An antibody Fv against a pyridoxamine kinase domain protein, one substitution at a time and several together

The starting design was an antibody Fv, a heavy chain variable domain (HC) paired with a light chain variable domain (LC), placed against a pyridoxamine kinase domain protein, an enzyme family that phosphorylates vitamin B6 compounds. Everything below is computed, structures and outcomes alike: a model judged how well each interface held together, and nothing was measured in the laboratory.

Target sequence: MVKHLARAGYSRDRFEMLLVTADEAWHISRPLVDFGMRQPVGVGDVTSGLLLVKLLQGATLQEALEHVTAAVYEIMVTTKAMQEYELQVVAAQDRIAKPEHDFSATKL

Starting design, HC then LC: VH: EVQLVESGGGLVQPGGSLRLSCAASGFTFSDYPMHWVRQATGKGLEWVSGINVLGIAAYPDSVKGRFTISRENAKNSLYLQMNSLRAGDTAVYYCARLVSGFYTKKTGRDVWGQGTTVTVSS VL: DIQMTQSPSTLSASVGDRVTITCRASQSDILGVAWYQQKPGKAPKLLIYKDDRLQSGVPSRFSGSGSGTEFTLTISSLQPDDFATYYCKQYNFEYTFGQGTKVEIK

Structure prediction before any mutation:
């Protein structure tokens, strides 16, 4: 079972996460979407919620982590493009289901 | 090498019960949803149960209420408890790790066991 | 349960023919479709996953297409190794196989 999902390290241009289970750790990164002084809230909750949904739908741990990373990236890009600070989940909803970007998780 | 080995098949009378087991090796079992698929002689493939990485099970109507899938991640084992067996349940039963529709970049491979035969007959 | 209906049930074809097999889902909320090849006495072999993605090691003459409720497996030029039974399978964790299409030599 997933024991830990959290941001790993800090970089000016990458957002990195670790997913830790009893047996394994997985690392993934995406481009950082920077909003300057005011950052959107709820990214962690959306990430955790989407991860749960994908696992319930029958994804492997790797697939769920990769899908969720891509989906959250689409939400962040959409939110920034709309010049909003509340996450634009509805506006991005088609890309949450079928993200246009691919990110690969690496088993540590 | 990735391997799935089924056991527990046999001859049983209608109304009886059997428990199938599947031993997994060569991969991190807890990372994967797992499935049972059956095929009667000369017939098509029928999915009979699946269990996701959270341990939540699903069944088609044909076996719901009679079959129970379970997993023991610590033992790399998958099980199928089959109750109230009927002649129509006669088939070869495969334990399977099936490629899901979520692979975005990587090609996965199905892993199928050799199957165990269940015969439901008077 | 989501039903997957394949057509045709049996198809006679010659080497070199273009072969098309169709699968229709009873509902549009599936996560995708995979295609399998099975020969007698063997476990099924995955050909196509996620509607149109070719599995590693599968020849490029196999392709998948479709969306919504209608999905197609195409073999662009049938080869002797391709005479087999083909199944579609829908993903929604609650998987459903089609009834199969037997491709026979004409």
């Amino acid at each position: 079972m997933v024991k830990h999902l959290a941001r790993a390290g800090y970089s000016r241009d990458r957002f990195e996460m670790l997913l830790v289970t009893a047996d394994e750790a997985w690392h993934i990164s995406r481009p950082l979407v920077d909003f300057g002084m005011r950052q959107p809230v709820g990214v962690g909750d959306v990430t955790s919620g989407l991860l749960l949904v994908k696992l319930l739908q029958g994804a492997t741990l790797q697939e769920a982590l990769e899908h969720v990373t891509a989906a959250v990236y689409e939400i962040m890009v959409t939110t920034k493009a709309m010049q909003e600070y509340e996450l634009q989940v509805v506006a991005a909803q088609d890309r949450i289901a079928k993200p246009e970007h691919d990110f690969s998780a690496t088993k540590l | 090498e990735v391997q799935l080995v089924e056991s527990g098949g046999g001859l049983v009378q209608p109304g009886g019960s059997l428990r199938l087991s599947c031993a997994a090796s060569g991969f991190t079992f807890s990372d994967y949803p797992m499935h049972w698929v059956r095929q009667a002689t000369g017939k098509g493939l029928e999915w009979v149960s699946g269990i996701n990485v959270l341990g939540i099970a699903a069944y088609p109507d044909s076996v719901k209420g009679r079959f129970t899938i379970s997993r023991e991640n610590a033992k790399n084992s998958l099980y199928l408890q089959m109750n109230s067996l009927r002649a129509g349940d006669t088939a070869v039963y495969y334990c399977a790790r099936l490629v899901s529709g979520f692979y975005t970049k990587k090609t996965g491979r199905d892993v199928w066991g050799q199957g165990t035969t269940v015969t439901v007959s008077s | 349960d989501i039903q997957m209906t394949q057509s045709p049930s049996t198809l006679s074809a010659s080497v070199g023919d273009r072969v098309t097999i169709t699968c229709r889902a009873s509902q549009s909320d599936i996560l995708g479709v995979a295609w399998y090849q099975q020969k007698p006495g063997k476990a099924p072999k995955l050909l196509i996953y996620k509607d149109d993605r070719l599995q590693s090691g599968v020849p490029s003459r196999f392709s998948g297409s479709g969306s919504g409720t209608e999905f197609t497996l195409t073999i662009s030029s049938l080869q002797p190794d391709d005479f087999a039974t083909y199944y579609c399978k829908q993903y929604n964790f609650e998987y459903t196989f089609g009834q199969g299409t037997k491709v026979e030599i004409k």

Residues are numbered sequentially along each chain, not by an antibody scheme. The antibody sat mainly on a helical stretch of the target, from Leu52 to Glu63, with nearby loops at Asp23, Glu24, Ser104 and Lys107. HC did most of the work. In its first loop, Thr28 hydrogen-bonded to target Glu24 and Lys107, while Asp31 lay close to Glu24, a like charge. In the second, Asn52 hydrogen-bonded to the backbone of target Leu56, and Val53 and Leu54 covered a greasy patch around Leu55. In the third, Ser100 hydrogen-bonded to target Glu63, and Phe102 lay across Lys54, Gln57, Gly58, Ala59 and Glu63. LC added only Leu31 and Phe93, both against Gln57.

The first mutant carried K105S in the third HC loop. Predicted binding was unchanged, so the parent sequence stayed as it was. Lys105 had rested against target Asp102, an oppositely charged partner; Ser105 made only a slight contact with Glu66. The lysine's contact was probably peripheral, since losing its charge cost nothing noticeable.

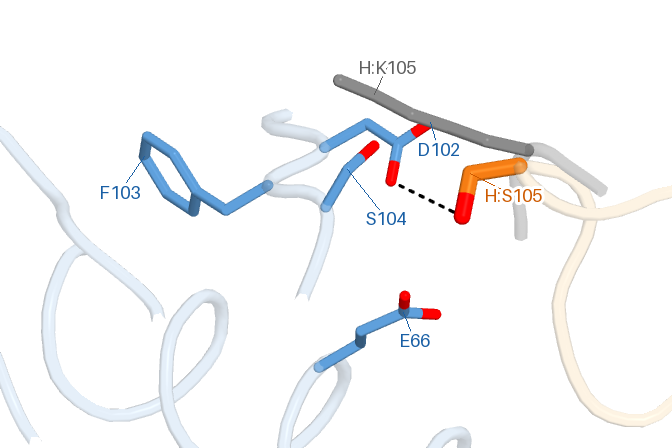
HC K105S, with the old side chain in gray, the new one in orange and target residues Glu66, Asp102, Phe103 and Ser104 in blue. Here and below, any dashes link polar atoms that lie close in one sampled model; the text goes by what most predictions agree on, which may be fewer bonds.

Next came T28V, in the first HC loop. This mutant was predicted to bind about as well as the parent sequence, and it was not adopted. Thr28 had hydrogen-bonded to target Glu24 and Lys107; Val28 lost both bonds but still lay against Glu24. Elsewhere, Phe102 gave up its contact with Glu63. Valine is close to threonine in size, which may be why the fit survived without the hydroxyl.

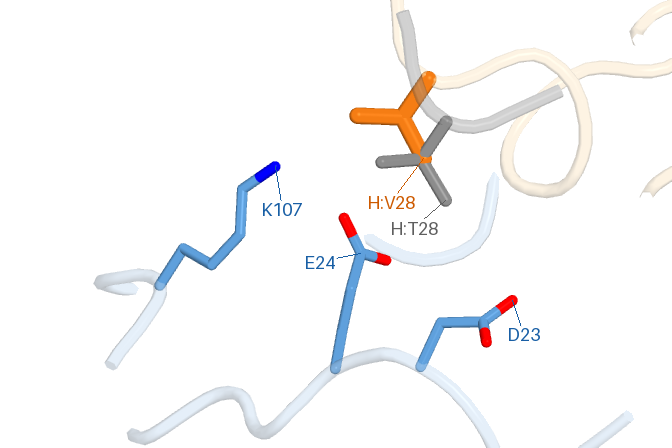
HC T28V beside target residues Asp23, Glu24 and Lys107.

On the light chain, F93L was tried alone. It neither helped nor hurt predicted binding, and the parent sequence was kept. Phe93 had covered target Gln57, and Leu93 did the same. HC Lys105 also formed a salt bridge with target Asp102 in this model. Apparently a smaller hydrophobic side chain was enough here, without an aromatic ring.

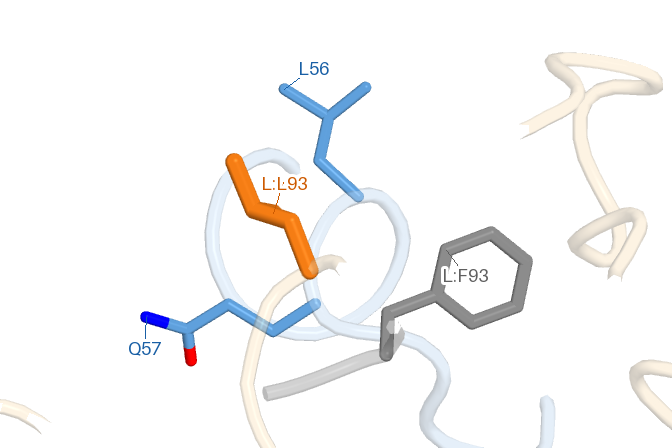
LC F93L beside target residues Leu56 and Gln57, with the old binder laid onto the new pose.

Another mutant combined three HC substitutions, T28I/Y32K/L54V. It was a far poorer predicted binder and was dropped. In the parent sequence, Thr28 bonded to target Glu24 and Lys107, Tyr32 lay on Thr60, and Leu54 covered Met1, Leu55 and Leu56. The model found no dependable placement for the mutant, so there were no new contacts to read. Nor can the loss be pinned on any one of the three, although Y32K did replace an aromatic ring with a charged chain.

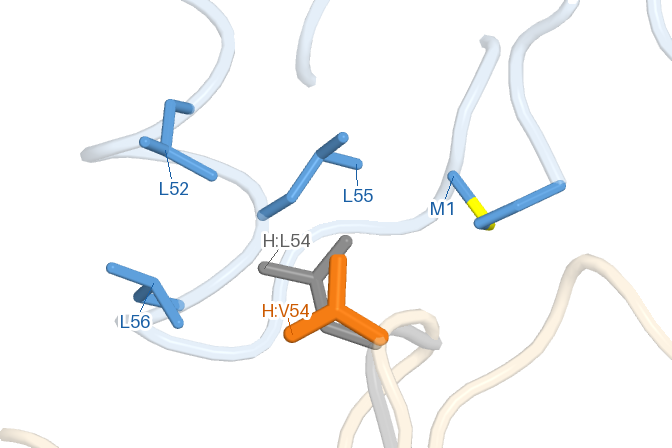
HC L54V, from the triple mutant, beside target residues Met1, Leu52, Leu55 and Leu56.

T104I/K105R on HC were then joined by F93V on LC. Predicted binding was reduced, and the parent sequence stood. Ile104 gained contact with target Glu66 and His67, where Thr104 had made little. Arg105, however, only grazed Glu66 and Asp102, and Val93 lost the cover that Phe93 had given Gln57. The backbone hydrogen bond between HC Asp31 and target Leu61 also disappeared. Those losses may have outweighed the gain, but the substitutions were not separated.

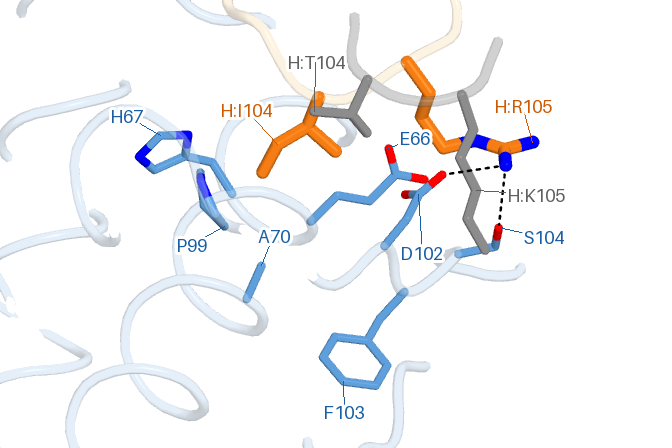
HC T104I/K105R beside target residues Glu66, His67, Ala70, Pro99, Asp102, Phe103 and Ser104.

S100T, in the third HC loop, was tested by itself. It was predicted to strengthen binding, and it became part of the parent sequence. Ser100 had hydrogen-bonded to target Glu63; Thr100 kept that bond and also lay against the same residue. Val53 gained contact with Thr60, and Thr104 with Glu66. The likely reason is that threonine keeps serine's hydroxyl and adds a methyl group to fill space.

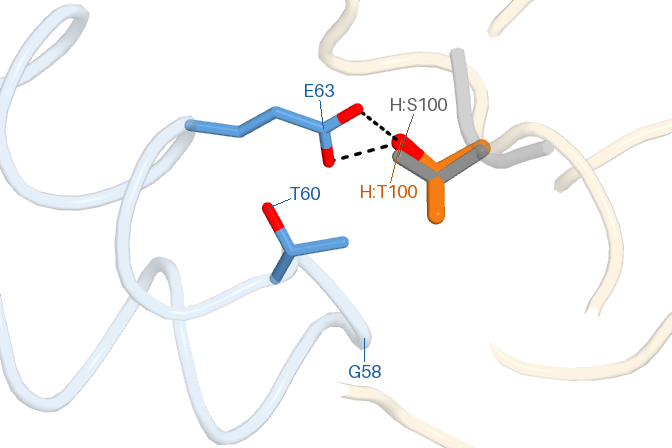
HC S100T beside target residues Gly58, Thr60 and Glu63.

With Thr100 in place, Y103T followed. This too was a better predicted binder, and it was carried forward. Tyr103 had hardly met target Glu63, whereas Thr103 hydrogen-bonded to it. Nearby, Lys106 gained a hydrogen bond to Ser104, and Thr107 reached both Gln62 and Glu63. Phe102 lost Gly58 and Thr104 lost Glu66, so the gain was not uniform. A small polar side chain probably suited this spot beside an acidic residue better than a bulky ring.

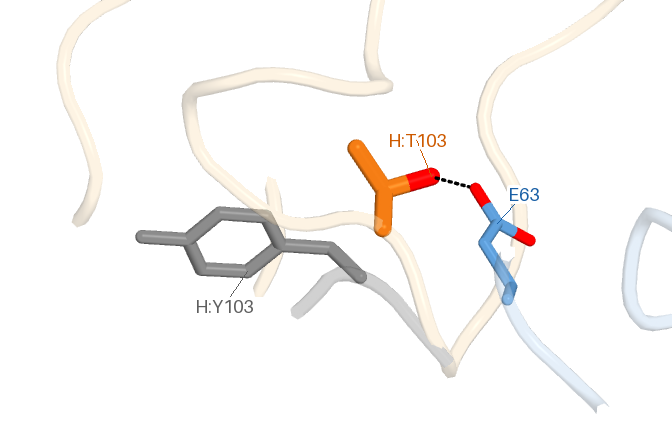
HC Y103T beside target residue Glu63.

The next mutant held S30M/T104I/T107S, all on HC. Predicted binding was unchanged, and none of the three was kept. Ser30 had hydrogen-bonded to target Asp23; Met30 instead lay against Thr21 and Asp23. Ile104 made only slight contact with Asp102, and Ser107 lost Thr107's contacts with Gln62 and Glu63. Phe102 regained Gly58, but Thr100 no longer lay against Glu63 and Lys106 lost Ser104. The contacts do not explain why so many losses left the result level.

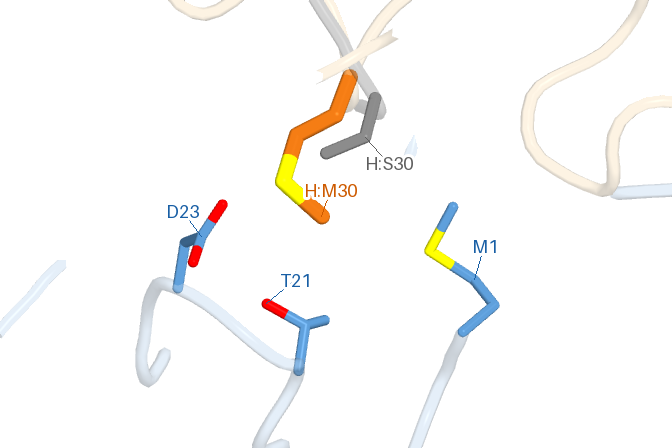
HC S30M, from the triple mutant, beside target residues Met1, Thr21 and Asp23.

F102N then replaced the large aromatic residue in the third HC loop. It was predicted to weaken binding, and Phe102 was retained. That ring had spread over target Lys54, Gln57, Ala59, Glu63 and His67. Asn102 hydrogen-bonded to Lys54 and touched Ala59, but covered little else. The contacts of Lys106 and Thr107 with the target went as well. One polar bond probably could not replace so broad a hydrophobic surface.

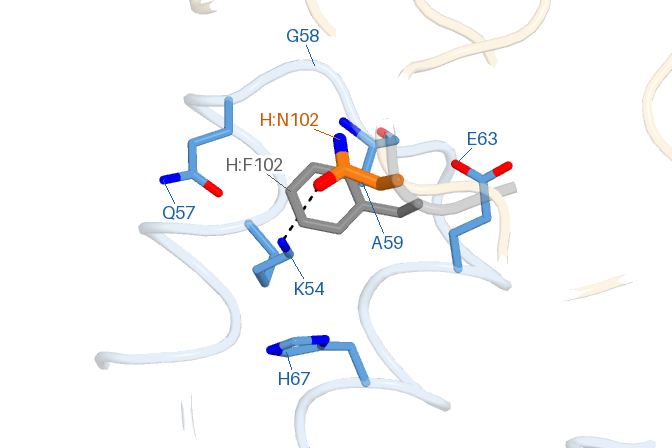
HC F102N beside target residues Lys54, Gln57, Gly58, Ala59, Glu63 and His67.

D31G/V53I/L54E changed the first and second HC loops together. The mutant was predicted to be on a par with the parent sequence, which did not change. Gly31 removed the negative charge near target Glu24 and kept the backbone hydrogen bond to Leu61. Ile53 exchanged Thr60 for Leu61 while holding Leu55. Glu54 still lay against Leu52, Leu55 and Leu56, but lost Met1. Relief of like charge at position 31 may have offset an acidic residue on a greasy patch, though the combination cannot show it.

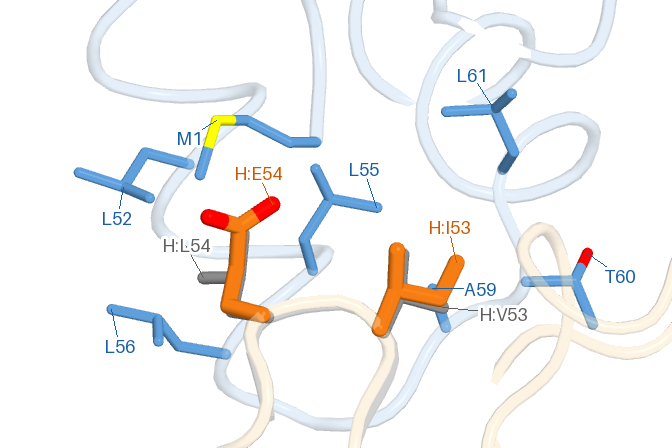
HC V53I/L54E, from the triple mutant, beside target residues Met1, Leu52, Leu55, Leu56, Ala59, Thr60 and Leu61.

Another HC set was L54V/T100H/K106S. It was expected to hurt binding badly and was rejected. In the parent sequence, Leu54 covered target Met1, Leu52, Leu55 and Leu56; Thr100 bonded to Glu63; and Lys106 made salt bridges with Glu66 and Asp102 and a hydrogen bond to Ser104. The model offered no reliable pose for the mutant. K106S did remove a positive charge from an acidic neighborhood, but its share of the loss is unknown.

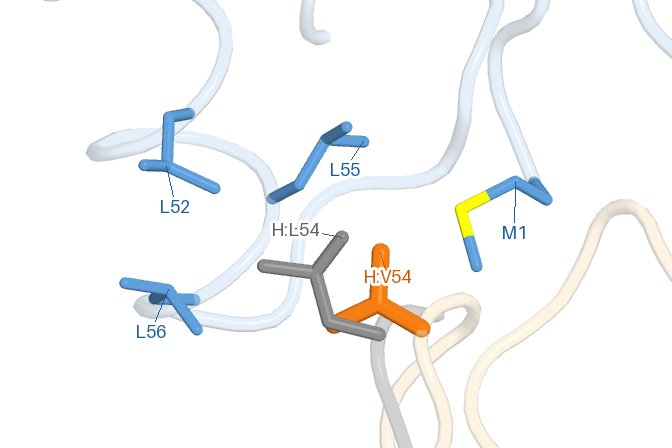
HC L54V, from the triple mutant, beside target residues Met1, Leu52, Leu55 and Leu56.

Position 102 was revisited with F102R. Predicted binding was greatly reduced, and Phe102 again remained. The parent ring covered target Lys54, Gln57, Ala59, Glu63 and His67; for Arg102, no trustworthy placement emerged. A plausible reason is that arginine brought positive charge towards Lys54 and gave up the aromatic surface.

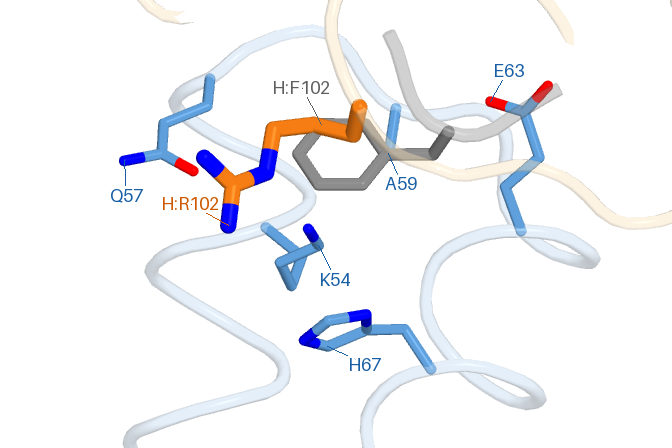
HC F102R beside target residues Lys54, Gln57, Ala59, Glu63 and His67.

D31S/L54P/G101P then touched all three HC loops. The mutant was a better predicted binder, and all three substitutions joined the parent sequence. Ser31 hydrogen-bonded to target Glu24, where Asp31 had placed a like charge, and kept its contacts with Leu61. Pro54 held Leu55 and Leu56 but lost Met1 and Leu52. Neither Gly101 nor Pro101 steadily touched the target. Phe102 regained Gly58 but lost His67, Val53 lost Thr60, and LC Phe93 lost Gln57. Removing the charge clash is the clearest candidate reason, but the three were never tested apart.

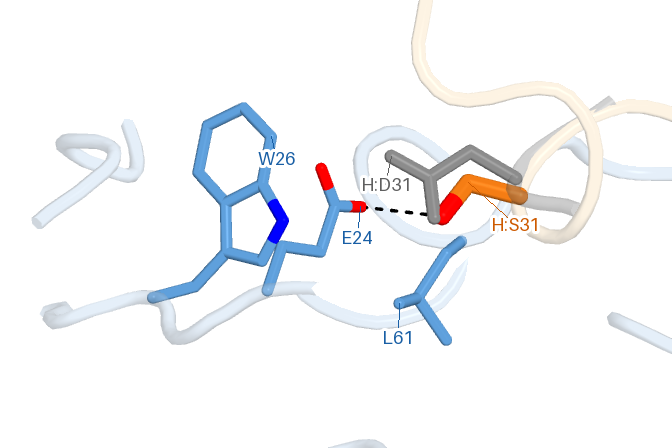
HC D31S, from the triple mutant, beside target residues Glu24, Trp26 and Leu61.

S31A/T100S/T107D came next on HC. Predicted binding was poorer, and the parent sequence was left alone. Ala31 lost the hydrogen bond to target Glu24 but kept Leu61. Ser100 kept its bond to Glu63 without the extra packing, and Asp107 lost Thr107's contacts with Gln62 and Glu63. Thr103 and Lys106 also lost their hydrogen bonds, while Thr104 gained one to Glu66. An aspartate near Glu63 would be expected to suffer repulsion, but the blame cannot be divided.

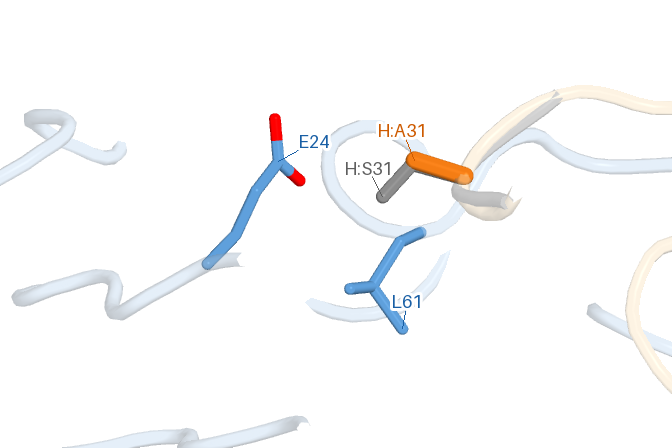
HC S31A, from the triple mutant, beside target residues Glu24 and Leu61.

Y95S, on LC, was tried alone. Predicted binding held level, and the substitution was not taken up. Neither Tyr95 nor Ser95 made steady contact with the target, which fits the flat result, although Phe93 gained contact with Gly58.

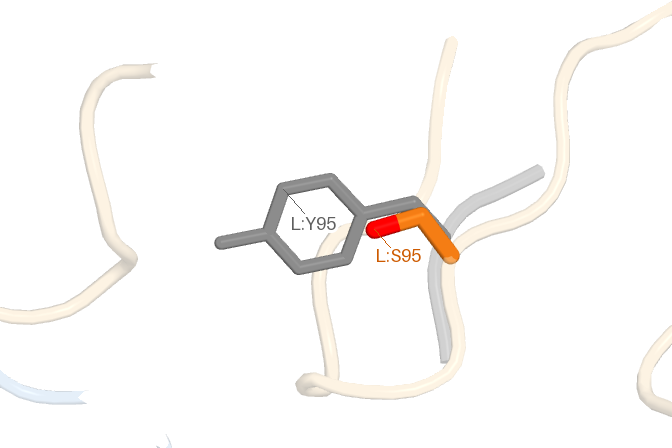
LC Y95S, with no target residue close enough to be drawn.

The best design was therefore the starting one with S100T, Y103T and D31S/L54P/G101P, all on HC. It was predicted to bind far better than the start.

Best design, HC then LC: VH: EVQLVESGGGLVQPGGSLRLSCAASGFTFSSYPMHWVRQATGKGLEWVSGINVPGIAAYPDSVKGRFTISRENAKNSLYLQMNSLRAGDTAVYYCARLVTPFTTKKTGRDVWGQGTTVTVSS VL: DIQMTQSPSTLSASVGDRVTITCRASQSDILGVAWYQQKPGKAPKLLIYKDDRLQSGVPSRFSGSGSGTEFTLTISSLQPDDFATYYCKQYNFEYTFGQGTKVEIK

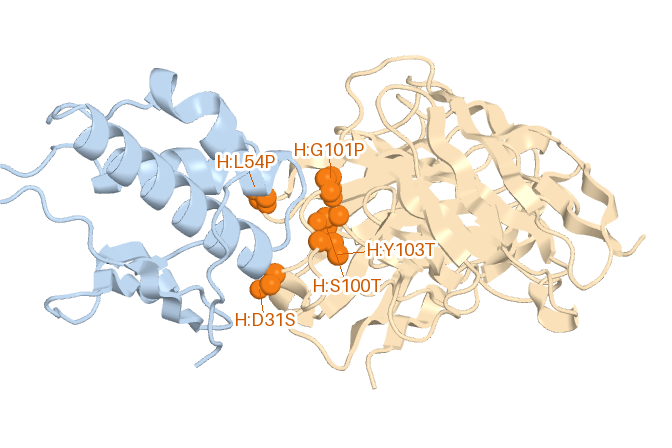
The whole complex, with the target in pale blue, the binder in pale orange and the side chains that differ from the start as orange spheres.

Taken together, the predictions favored a binder that worked mostly through HC. At position 102 they favored a large aromatic side chain over the target's Lys54 to Glu63 stretch; asparagine and arginine each did worse there alone. Around target Glu63, they favored small side chains with a hydroxyl: threonine beat serine at position 100 and tyrosine at 103. Threonine at 107 also bonded there, though serine was tolerated within a combination. Near Glu24, an uncharged polar residue at position 31 looked sensible, with serine present in the improved triple. Over Leu55 and Leu56, position 54 accepted leucine, proline and, in one combination, glutamate; valine appeared only in two failed combinations, so its own effect stayed unclear. Asn52 and Pro33 kept their contacts but were never varied. Lys106 suited its acidic surroundings, though its loss was tested only alongside other changes. Positions 28 and 105 on HC, and 93 and 95 on LC, each tolerated a single substitution. The main things to avoid were losing the aromatic surface at 102 and, more tentatively, adding negative charge beside Glu24 or Glu63.